# Tuning an antibody Fv against a DivIVA domain protein

A loop phenylalanine, sitting just after an arginine, was the most distinctive residue of this site. It belonged to a DivIVA domain-containing protein from *Nocardioides faecalis*, possibly represented here by just one domain. All structures and binding changes below came from computation, with nothing measured at the bench.

Target: MPMSHAVSEMIQSARFTPVRFRHGYDMGEVDDLLDRVSREAAQGGAVRPLIEGRRFTQVRFREGYEMAEVDDLLARVVELADS

Starting Fv: VH: QVQLQESGPGLVKPSETLSLTCTVSGGSIINDGPLWGWIRQPPGKGLEWIGSIHYDGSAQYNPSLKSRVTISVDTSKNQFSLKMNSMTAADTAVYYCAREREGENDEFGNLGGSPFDYWGQGTLVTVSS VL: QSALTQPPSVSGAPGQRVAISCTGSSANIGYPGGGHWYQQLPRTAPKLLIYGNNKRPSGVPDRFSGSQSGTSASLVITGLQPEDEADYFCQSHDDSVGRNVFGTGTKVTVL

Folding the sequences together gives this model.
């Protein structure tokens, strides 16, 4: 499977637990980054620069994504893209 | 300037349900929220968070009280309410309503803590036969 | 973890410095900006004194200051005055269960 397809398939199949009243990542910011990563991978570009050092706005009073699950996915995406 | 005022009975019989209302004035539950809380203080003792409600109707509760507490909001009346079932002498306390203010994100995106910045004056509820 | 730990009382003479500790965990006080403090004068509602560990709302004198280290928060009162005699409570949010938690409270006595 081409690396661009593998990254896109990993992102497309990703599911994050919604959380509220405890800290989570802003859903729009996470979704926007994953869209950008998918497009960059499809063009054969490097995805690590998009992900490394990326910080998300945290939320608590509205729904956000479970932070550990987002962090784990992004780590796996970088590992896959670098392989 | 947002002001909060508790109202309800000062005396409740054992096993009965407490019903309190907090009226918000000088602002709105929606625009000056997003969270509104109930806190109680038994005479001579500390503060205990009962629960908080978002203006959309979603509520959090103290796990130790959750089984007998319901918090509700009526944005059209600019009010939120507390019902607490099965009252006992241990529930005798001053009951406060308060605004729970969302913290600010820092430059790293971390969300700061959420203090209670405006409080009602409190209402004493005594549980006695 | 039903309450944050505070000493039951502290005392000082007018003009002195007193400090009040508030001990919790990494899920509450240890989180960035995790500690808040309230002053409760006799027979009154609590008043927000310090939020986000070290920020003062408008109208709070600068002799009140806050800090946090690890899983503990500290409130310091310098230049202690008779009107500072009150109960002081810390508060945080506990992210592990999504709840608010108050400290056990500290009575400050001015000698």
């Amino acid at each position: 499977m081409p690396m661009s397809h593998a990254v896109s398939e990993m992102i497309q199949s990703a599911r994050f637990t919604p959380v509220r009243f405890r800290h989570g990542y802003d859903m729009g910011e996470v979704d926007d980054l994953l869209d950008r990563v998918s497009r960059e991978a499809a063009q054969g570009g490097a995805v690590r620069p998009l992900i490394e050092g990326r910080r998300f706005t945290q939320v608590r009073f509205r729904e956000g994504y479970e932070m550990a699950e987002v962090d784990d996915l992004l780590a796996r995406v970088v590992e896959l893209a670098d392989s | 300037q947002v002001q909060l005022q508790e109202s309800g009975p000062g005396l409740v019989k054992p096993s009965e349900t407490l019903s309190l209302t907090c009226t918000v004035s000088g602002g709105s539950i929606i625009n000056d929220g997003p969270l509104w809380g109930w806190i109680r203080q038994p005479p001579g003792k500390g503060l205990e968070w009962i629960g908080s409600i978002h203006y959309d109707g979603s509520a959090q509760y103290n796990p130790s009280l959750k089984s007998r507490v319901t918090i509700s909001v009526d944005t059209s009346k600019n009010q939120f309410s507390l019902k607490m079932n099965s009252m006992t002498a241990a529930d005798t306390a001053v009951y406060y309503c308060a605004r729970e203010r969302e913290g600010e994100n820092d430059e790293f995106g971390n969300l700061g803590g959420s203090p209670f910045d405006y409080w009602g004056q409190g209402t004493l509820v005594t549980v006695s036969s | 973890q039903s309450a944050l730990t505070q000493p039951p009382s502290v005392s000082g003479a007018p003009g002195q410095r007193v400090a009040i500790s508030c001990t919790g965990s990494s899920a509450n006080i240890g989180y960035p900006g995790g500690g808040h403090w309230y002053q409760q004068l006799p027979r009154t509602a609590p008043k927000l004194l310090i939020y986000g560990n070290n920020k003062r709302p408008s109208g709070v004198p600068d002799r009140f200051s806050g800090s946090q280290s690890g899983t503990s928060a500290s409130l310091v009162i310098t230049g202690l005055q008779p009107e500072d005699e009150a109960d002081y409570f810390c508060q945080s949010h506990d992210d592990s269960v999504g709840r608010n938690v108050f400290g056990t409270g500290t009575k400050v006595t001015v000698l």

HC and LC mark the binder's heavy and light chains, each numbered sequentially, and residues without a prefix belong to the target. The site comprised two loop stretches, Arg20 to His23 and Arg55 to Phe61, the latter ending in that phenylalanine. A script chose the substitutions and applied them to the running best.

## 1. HC p.Glu100Ile and HC p.Leu111Thr

The call for HC p.Glu100Ile with HC p.Leu111Thr was that predicted binding went sharply down. Both positions were in CDR-H3, where HC Glu100 had rested against Phe61 and HC Leu111 had nestled among His23, Gln58, Val59 and Arg60. The candidate could not be placed reliably, so its contacts were unknown. A short, polar threonine may have underfilled the leucine's space.

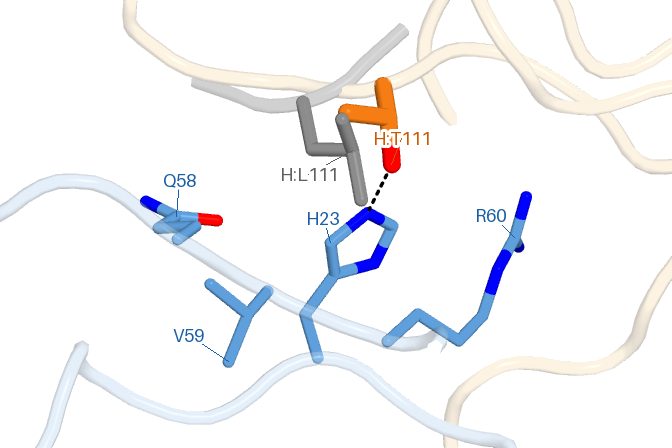
HC p.Leu111Thr is shown with His23, Gln58, Val59 and Arg60, with the old side chain gray, the new one orange and target residues blue. In every panel, a dashed line is a polar contact in that particular model; the text counts only contacts that most of the models share.

## 2. HC p.Leu35Glu and HC p.Glu102Tyr

Relative to the running best, HC p.Leu35Glu with HC p.Glu102Tyr greatly weakened the modelled association. HC Leu35, in CDR-H1, had touched both Phe21 and Phe61, while HC Glu102 in CDR-H3 had lain against Phe61. No trustworthy pose emerged. A carboxylate between two aromatic rings was a plausible liability, though the tyrosine could also have contributed.

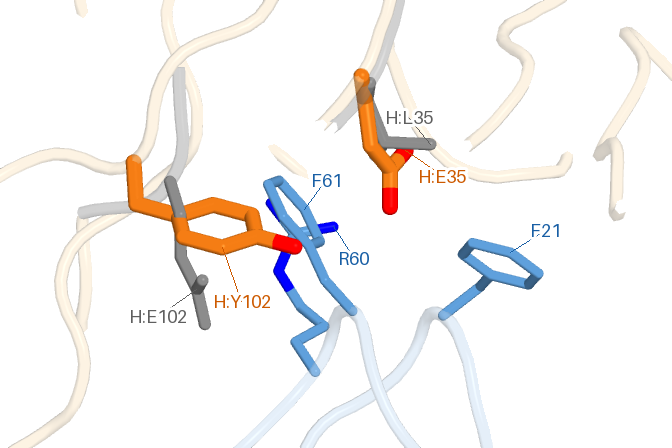
HC p.Glu102Tyr and HC p.Leu35Glu are laid onto the earlier design's pose near Phe21, Arg60 and Phe61.

## 3. HC p.Gln60Asn and HC p.Phe108Asn

Swapping in HC p.Gln60Asn and HC p.Phe108Asn left a predicted stronger binder, which became the running best. HC Asn60 in CDR-H2 kept the glutamine's contact with Phe21, and HC Asn108 in CDR-H3 kept the phenylalanine's with Arg55. The HC Gly112 backbone gained a hydrogen bond to Arg60, while LC His93 lost one to the Phe21 backbone. Smaller amides may have let the loops settle, but the contacts did not clearly explain the gain.

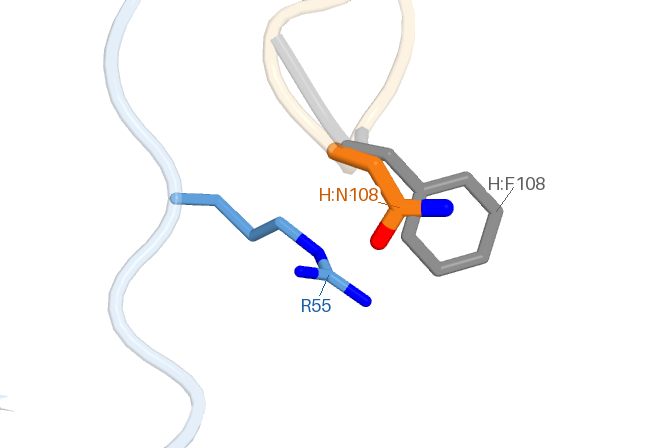
HC p.Phe108Asn is shown beside Arg55.

## 4. HC p.Leu35Gly and HC p.Glu100Phe

With HC p.Leu35Gly and HC p.Glu100Phe in place, the Fv was expected to bind much worse. HC Gly35 lost the leucine's contact with Phe21 and only grazed Phe61. HC Phe100 still met Phe61, which gained HC His54 as a neighbour and lost HC Ser114. The new ring apparently could not make up for removing the leucine, the glutamate or both.

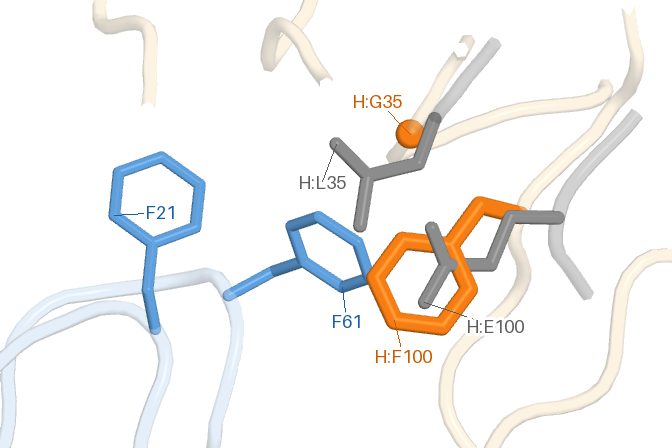
HC p.Leu35Gly and HC p.Glu100Phe are shown with Phe21 and Phe61.

## 5. LC p.Asp95Ser and LC p.Val97Gln

For the variant carrying LC p.Asp95Ser and LC p.Val97Gln, predicted affinity fell steeply. In CDR-L3, LC Asp95 had contacted Arg22 and hydrogen-bonded to the side chain and backbone of His23, whereas LC Val97 had only brushed Arg22. The modelled placement was too uncertain to show what replaced those contacts or which substitution mattered.

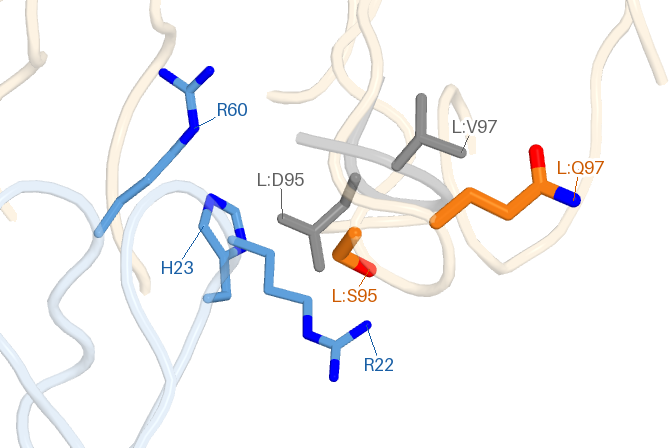
LC p.Asp95Ser and LC p.Val97Gln are shown with Arg22, His23 and Arg60.

## 6. HC p.Leu35Phe and HC p.Asn60Phe

HC p.Leu35Phe and HC p.Asn60Phe on the binder took computed binding far below the running best. Both original residues had touched Phe21, and the leucine had also reached Phe61. No dependable pose was found. Two added rings may have crowded Phe21, suggesting that hydrophobicity alone was not enough here.

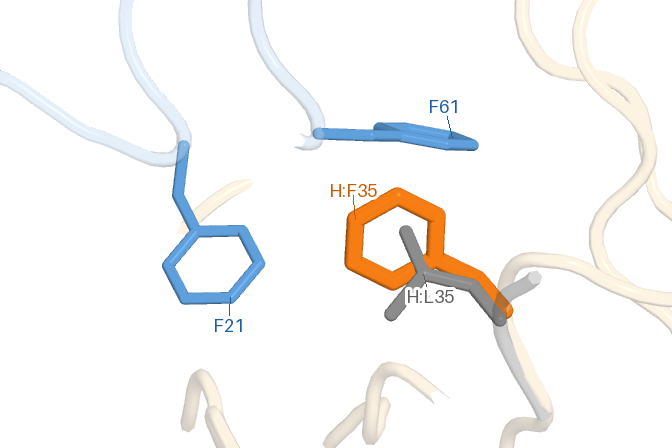
HC p.Leu35Phe is laid onto the earlier design's pose beside Phe21 and Phe61.

## 7. HC p.Pro34Ser and LC p.Asp95Gly

The call for HC p.Pro34Ser with LC p.Asp95Gly was roughly flat predicted binding, so neither was kept. HC Ser34 retained little of the proline's contact with Phe61. LC Gly95 gave up the aspartate's side-chain contacts but held His23 through a backbone-to-backbone hydrogen bond. A new salt bridge from HC Glu100 to Arg60, plus hydrogen bonds from HC His54 to Arg20 and LC Tyr31 to Gln58, may have offset the losses, which included the HC Gly112 bond.

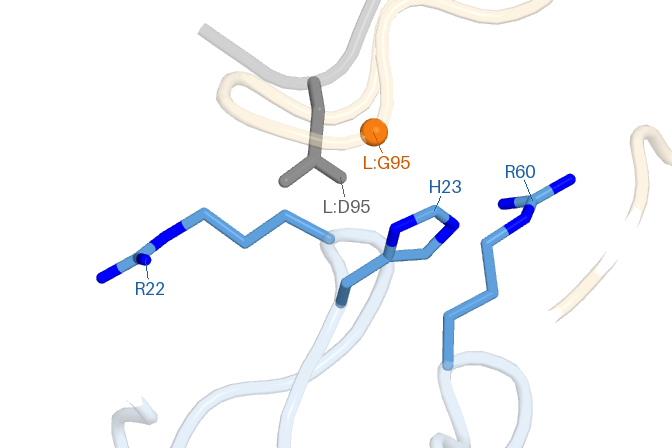
LC p.Asp95Gly is shown with Arg22, His23 and Arg60.

## 8. HC p.Asn110Ser and HC p.Ser114Gly

Relative to the running best, HC p.Asn110Ser with HC p.Ser114Gly markedly weakened the predicted association. HC Ser110 lost the asparagine's hydrogen bond to Gln58, probably for lack of reach. HC Gly114 lost the serine's contact with Phe61 and merely skimmed Arg60, which also lost its bond to HC Gly112. New light-chain hydrogen bonds to Gln58 and the Phe21 backbone apparently did not compensate.

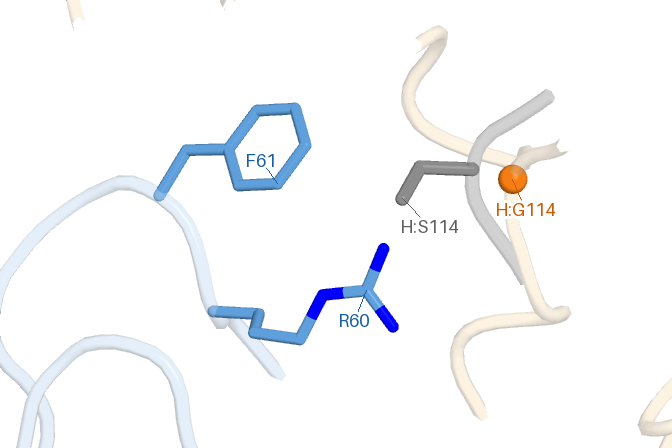
HC p.Ser114Gly is shown with Arg60 and Phe61.

## 9. HC p.Glu100Gly and HC p.Glu102Asp

Swapping in HC p.Glu100Gly and HC p.Glu102Asp left a much weaker binder in the prediction. Both glutamates had lain against Phe61. HC Asp102 still did, but HC Gly100 made no lasting contact with the target. That pointed tentatively to HC Glu100, whose methylenes could cover the ring while its charge stayed near Arg60.

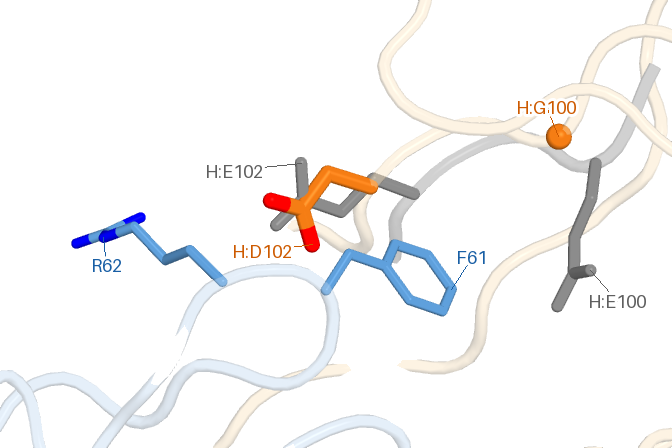
HC p.Glu102Asp and HC p.Glu100Gly are shown with Phe61 and Arg62.

## 10. HC p.His54Tyr and HC p.Asn110Gly

With HC p.His54Tyr and HC p.Asn110Gly in place, the Fv was expected to bind far less well. In CDR-H2, the histidine had sat against Arg20, which the larger tyrosine hardly reached. HC Gly110 lost the hydrogen bond to Gln58, as serine had. Either loss could have been responsible.

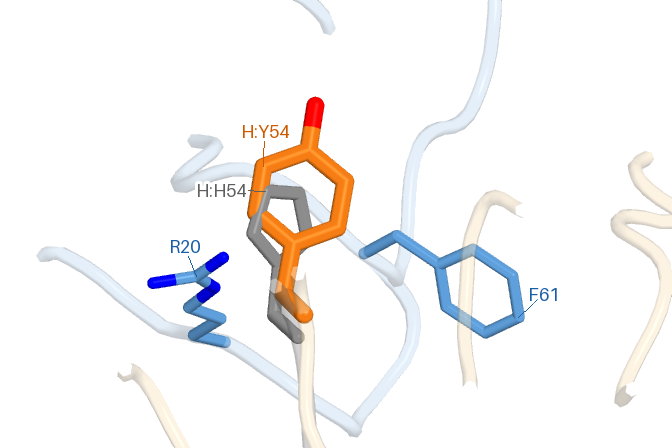
HC p.His54Tyr is shown with Arg20 and Phe61.

## 11. HC p.Leu35Arg and HC p.Ser58Asp

For the variant with HC p.Leu35Arg and HC p.Ser58Asp, computed affinity dropped heavily. HC Ser58 in CDR-H2 had hydrogen-bonded to Arg20 and touched Phe21, while HC Leu35 had spanned Phe21 and Phe61. The candidate had no credible pose to inspect. A long, charged arginine probably suited the leucine's aromatic surroundings poorly, especially on an arginine-rich surface.

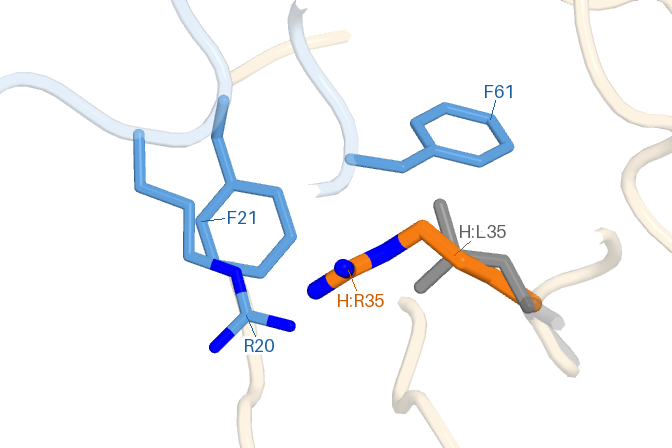
HC p.Leu35Arg is laid onto the earlier design's pose near Arg20, Phe21 and Phe61.

## 12. HC p.Pro34Tyr and LC p.His93Trp

HC p.Pro34Tyr and LC p.His93Trp on the binder moved predicted binding up, and this candidate became the running best. In CDR-L3, the histidine had contacted Arg60, whereas LC Trp93 reached both Arg60 and Phe21. A broad indole suits arginine and aromatic neighbours alike, making it the likelier contributor, since HC Tyr34 had less contact with Phe61 than the proline did.

HC Glu100 also gained a salt bridge to Arg60, HC His54 a hydrogen bond to Arg20, and the LC Val97 backbone one to Arg22. Backbone bonds from HC Leu111 to His23 and HC Gly112 to Arg60 disappeared.

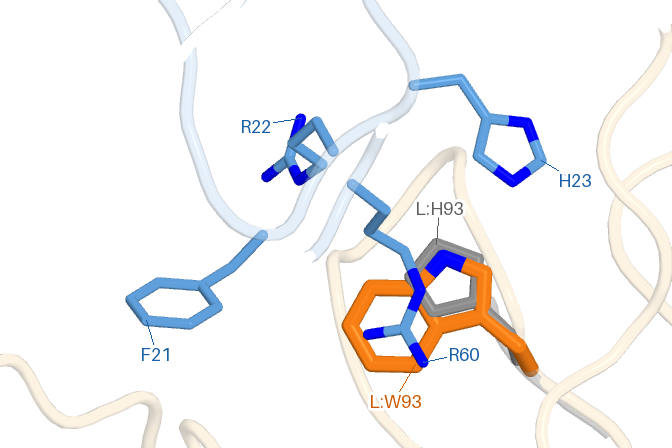
LC p.His93Trp is shown with Phe21, Arg22, His23 and Arg60.

## 13. HC p.Gly33Asn and HC p.Ser58Asn

The call for HC p.Gly33Asn with HC p.Ser58Asn was essentially unchanged predicted binding, and the running best stood. HC Asn33 in CDR-H1 stayed at the fringe of Phe61, like the glycine. HC Asn58 traded the serine's hydrogen bond to Arg20 for packing against it and still touched Phe21, so that bond seemed replaceable.

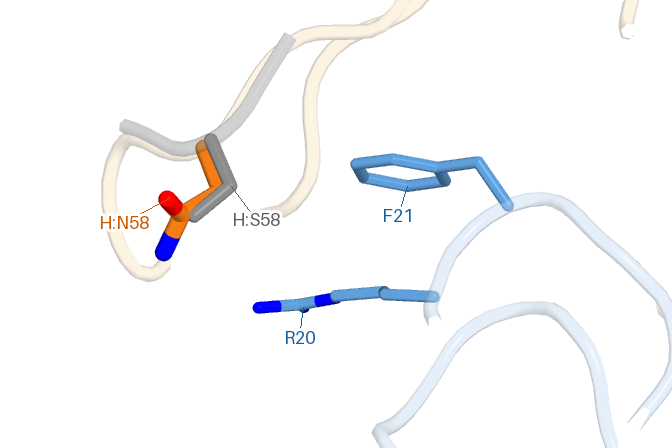
HC p.Ser58Asn is shown with Arg20 and Phe21.

## 14. HC p.Tyr34Leu and LC p.Asp95Trp

Relative to the running best, HC p.Tyr34Leu with LC p.Asp95Trp severely weakened the modelled association. HC Leu34, like the tyrosine, scarcely met Phe61. LC Trp95 contacted Arg22, His23 and Arg60 but lost the aspartate's hydrogen bond to the His23 backbone. Its bulk may have displaced neighbours, because HC Leu111 left His23, LC Trp93 left Phe21, and LC Val97 lost its bond to Arg22.

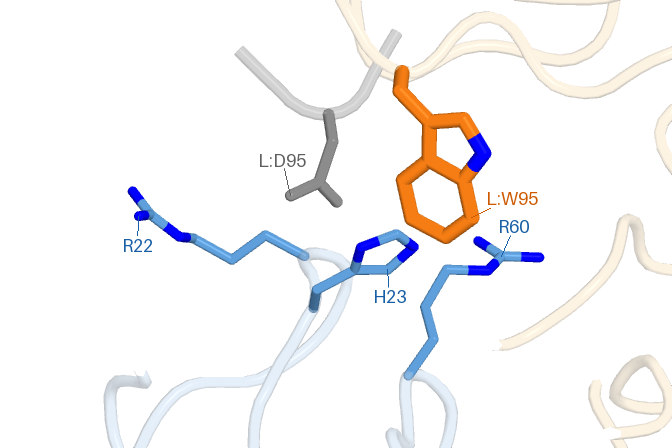
LC p.Asp95Trp is shown with Arg22, His23 and Arg60.

## 15. HC p.Gly33Asn and LC p.Arg99Leu

Swapping in HC p.Gly33Asn and LC p.Arg99Leu left a predicted binder about as good as before, and neither was retained. HC Asn33 again only brushed Phe61, and neither residue at LC position 99 in CDR-L3 engaged the target consistently. LC Trp93 lost its Phe21 contact without evident cost, cautioning against crediting that contact alone for the earlier gain.

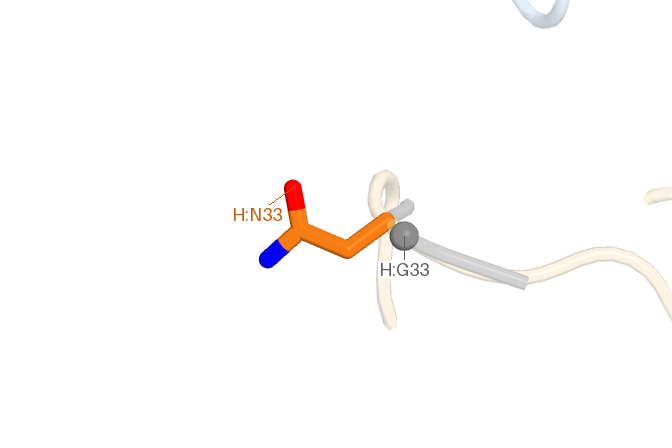
HC p.Gly33Asn is shown, with no target residue close enough to draw.

## 16. HC p.Gly109Tyr and HC p.Leu111Ile

With HC p.Gly109Tyr and HC p.Leu111Ile in place, the Fv was expected to bind worse. HC Tyr109 reached Arg55 but gave up the glycine's backbone pairing with Gln58. HC Ile111 kept none of the leucine's stable contacts, and HC Asn110 lost its bond to Gln58. Replacing a flexible glycine and adding a beta-branched residue may have reshaped this stretch of CDR-H3.

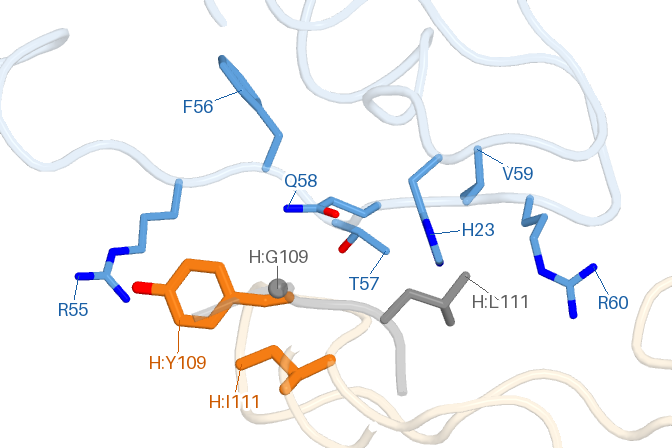
HC p.Leu111Ile and HC p.Gly109Tyr are shown with His23 and the stretch from Arg55 to Arg60.

## 17. HC p.Asn105Ser and LC p.Gly98Tyr

For the variant with HC p.Asn105Ser and LC p.Gly98Tyr, predicted affinity fell. In CDR-H3, the shorter serine lost the asparagine's hydrogen bond to the Gln58 backbone. In CDR-L3, LC Tyr98 leaned on and hydrogen-bonded to Arg22, which the glycine had only grazed, but LC Asp95 and LC Val97 lost their hold on that arginine. This exchange, even with the HC Leu111 bond to His23 restored, apparently did not cover the losses.

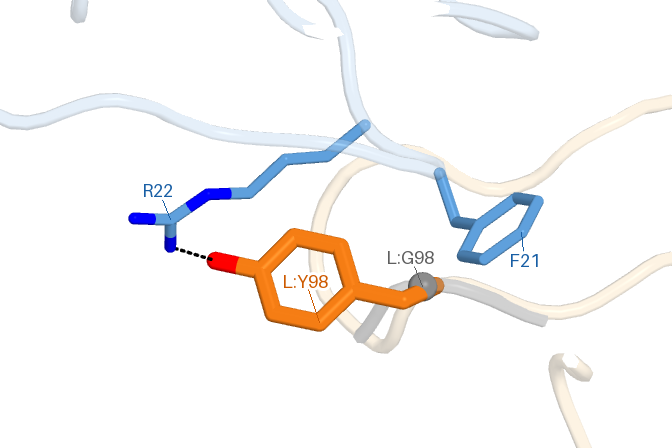
LC p.Gly98Tyr is shown with Phe21 and Arg22.

## 18. HC p.Leu111Tyr and LC p.Tyr31Phe

HC p.Leu111Tyr and LC p.Tyr31Phe on the binder brought computed binding down. LC Phe31 in CDR-L1 preserved the tyrosine's contact with His23. HC Tyr111 still touched His23 and Gln58 but no longer Val59 or Arg60, and the hydrogen bonds to Gln58 from HC positions 105, 109, 110 and 111 all vanished. The larger ring probably shifted the loop, despite new bonds from HC Glu102 to the Arg60 and Phe61 backbones and from HC Asn108 to Arg55.

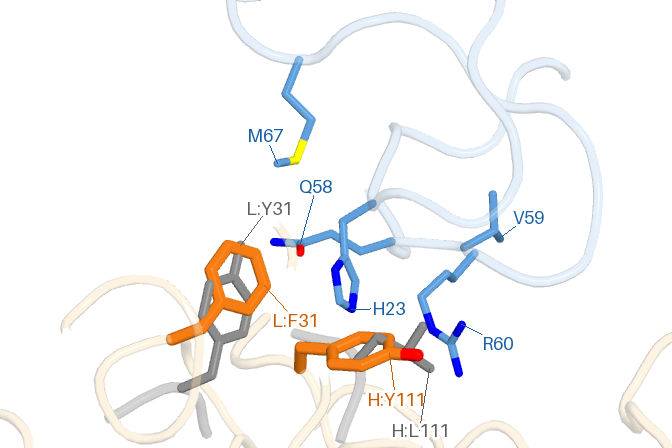
HC p.Leu111Tyr and LC p.Tyr31Phe are shown with His23, Gln58, Val59, Arg60 and Met67.

## What the predictions favored

Candidate 12 was the overall best, carrying HC p.Pro34Tyr, HC p.Gln60Asn, HC p.Phe108Asn and LC p.His93Trp. Its predicted binding was far better than the starting Fv's, although the modelled interface was only moderately confident.

Final Fv: VH: QVQLQESGPGLVKPSETLSLTCTVSGGSIINDGYLWGWIRQPPGKGLEWIGSIHYDGSANYNPSLKSRVTISVDTSKNQFSLKMNSMTAADTAVYYCAREREGENDENGNLGGSPFDYWGQGTLVTVSS VL: QSALTQPPSVSGAPGQRVAISCTGSSANIGYPGGGHWYQQLPRTAPKLLIYGNNKRPSGVPDRFSGSQSGTSASLVITGLQPEDEADYFCQSWDDSVGRNVFGTGTKVTVL

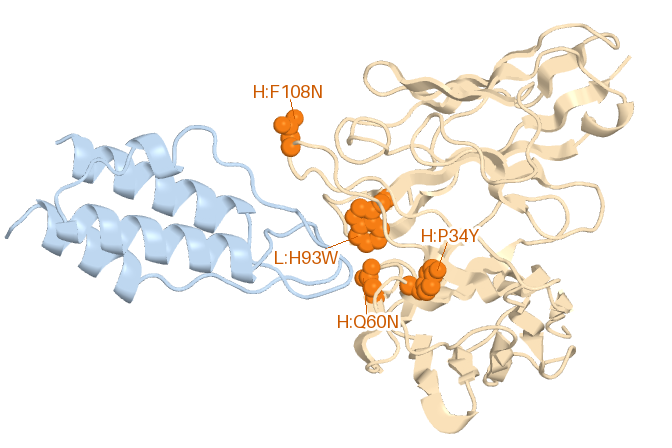
The whole final complex is shown with the target pale blue, the binder pale orange and side chains that differ from the start as orange spheres.

Because substitutions came in pairs, preferences at single positions remained inferences. The predictions favored a medium aliphatic side chain, HC Leu35, between Phe21 and Phe61, and leucine again at HC 111, against His23 and Gln58 to Arg60. Gln58 was best served by the amides of HC Asn105 and HC Asn110 and the backbone of HC Gly109. Around Arg60, the favored partners were acidic HC Glu100, small polar HC Ser114 and aromatic LC Trp93. Arg20 was held by HC His54 and by a salt bridge from HC Asp56, which was never varied.

Small amides suited HC 60 and HC 108, while HC 33 and LC 99 appeared tolerant. At LC 95, the candidates that held up kept a hydrogen bond to the His23 backbone, through aspartate or glycine. The predictions disfavored charge, rings or glycine at HC 35, beta-branched or aromatic residues at HC 111, loss of the glutamate at HC 100, shorter partners for Gln58, and bulky additions that gained one contact at their neighbours' expense.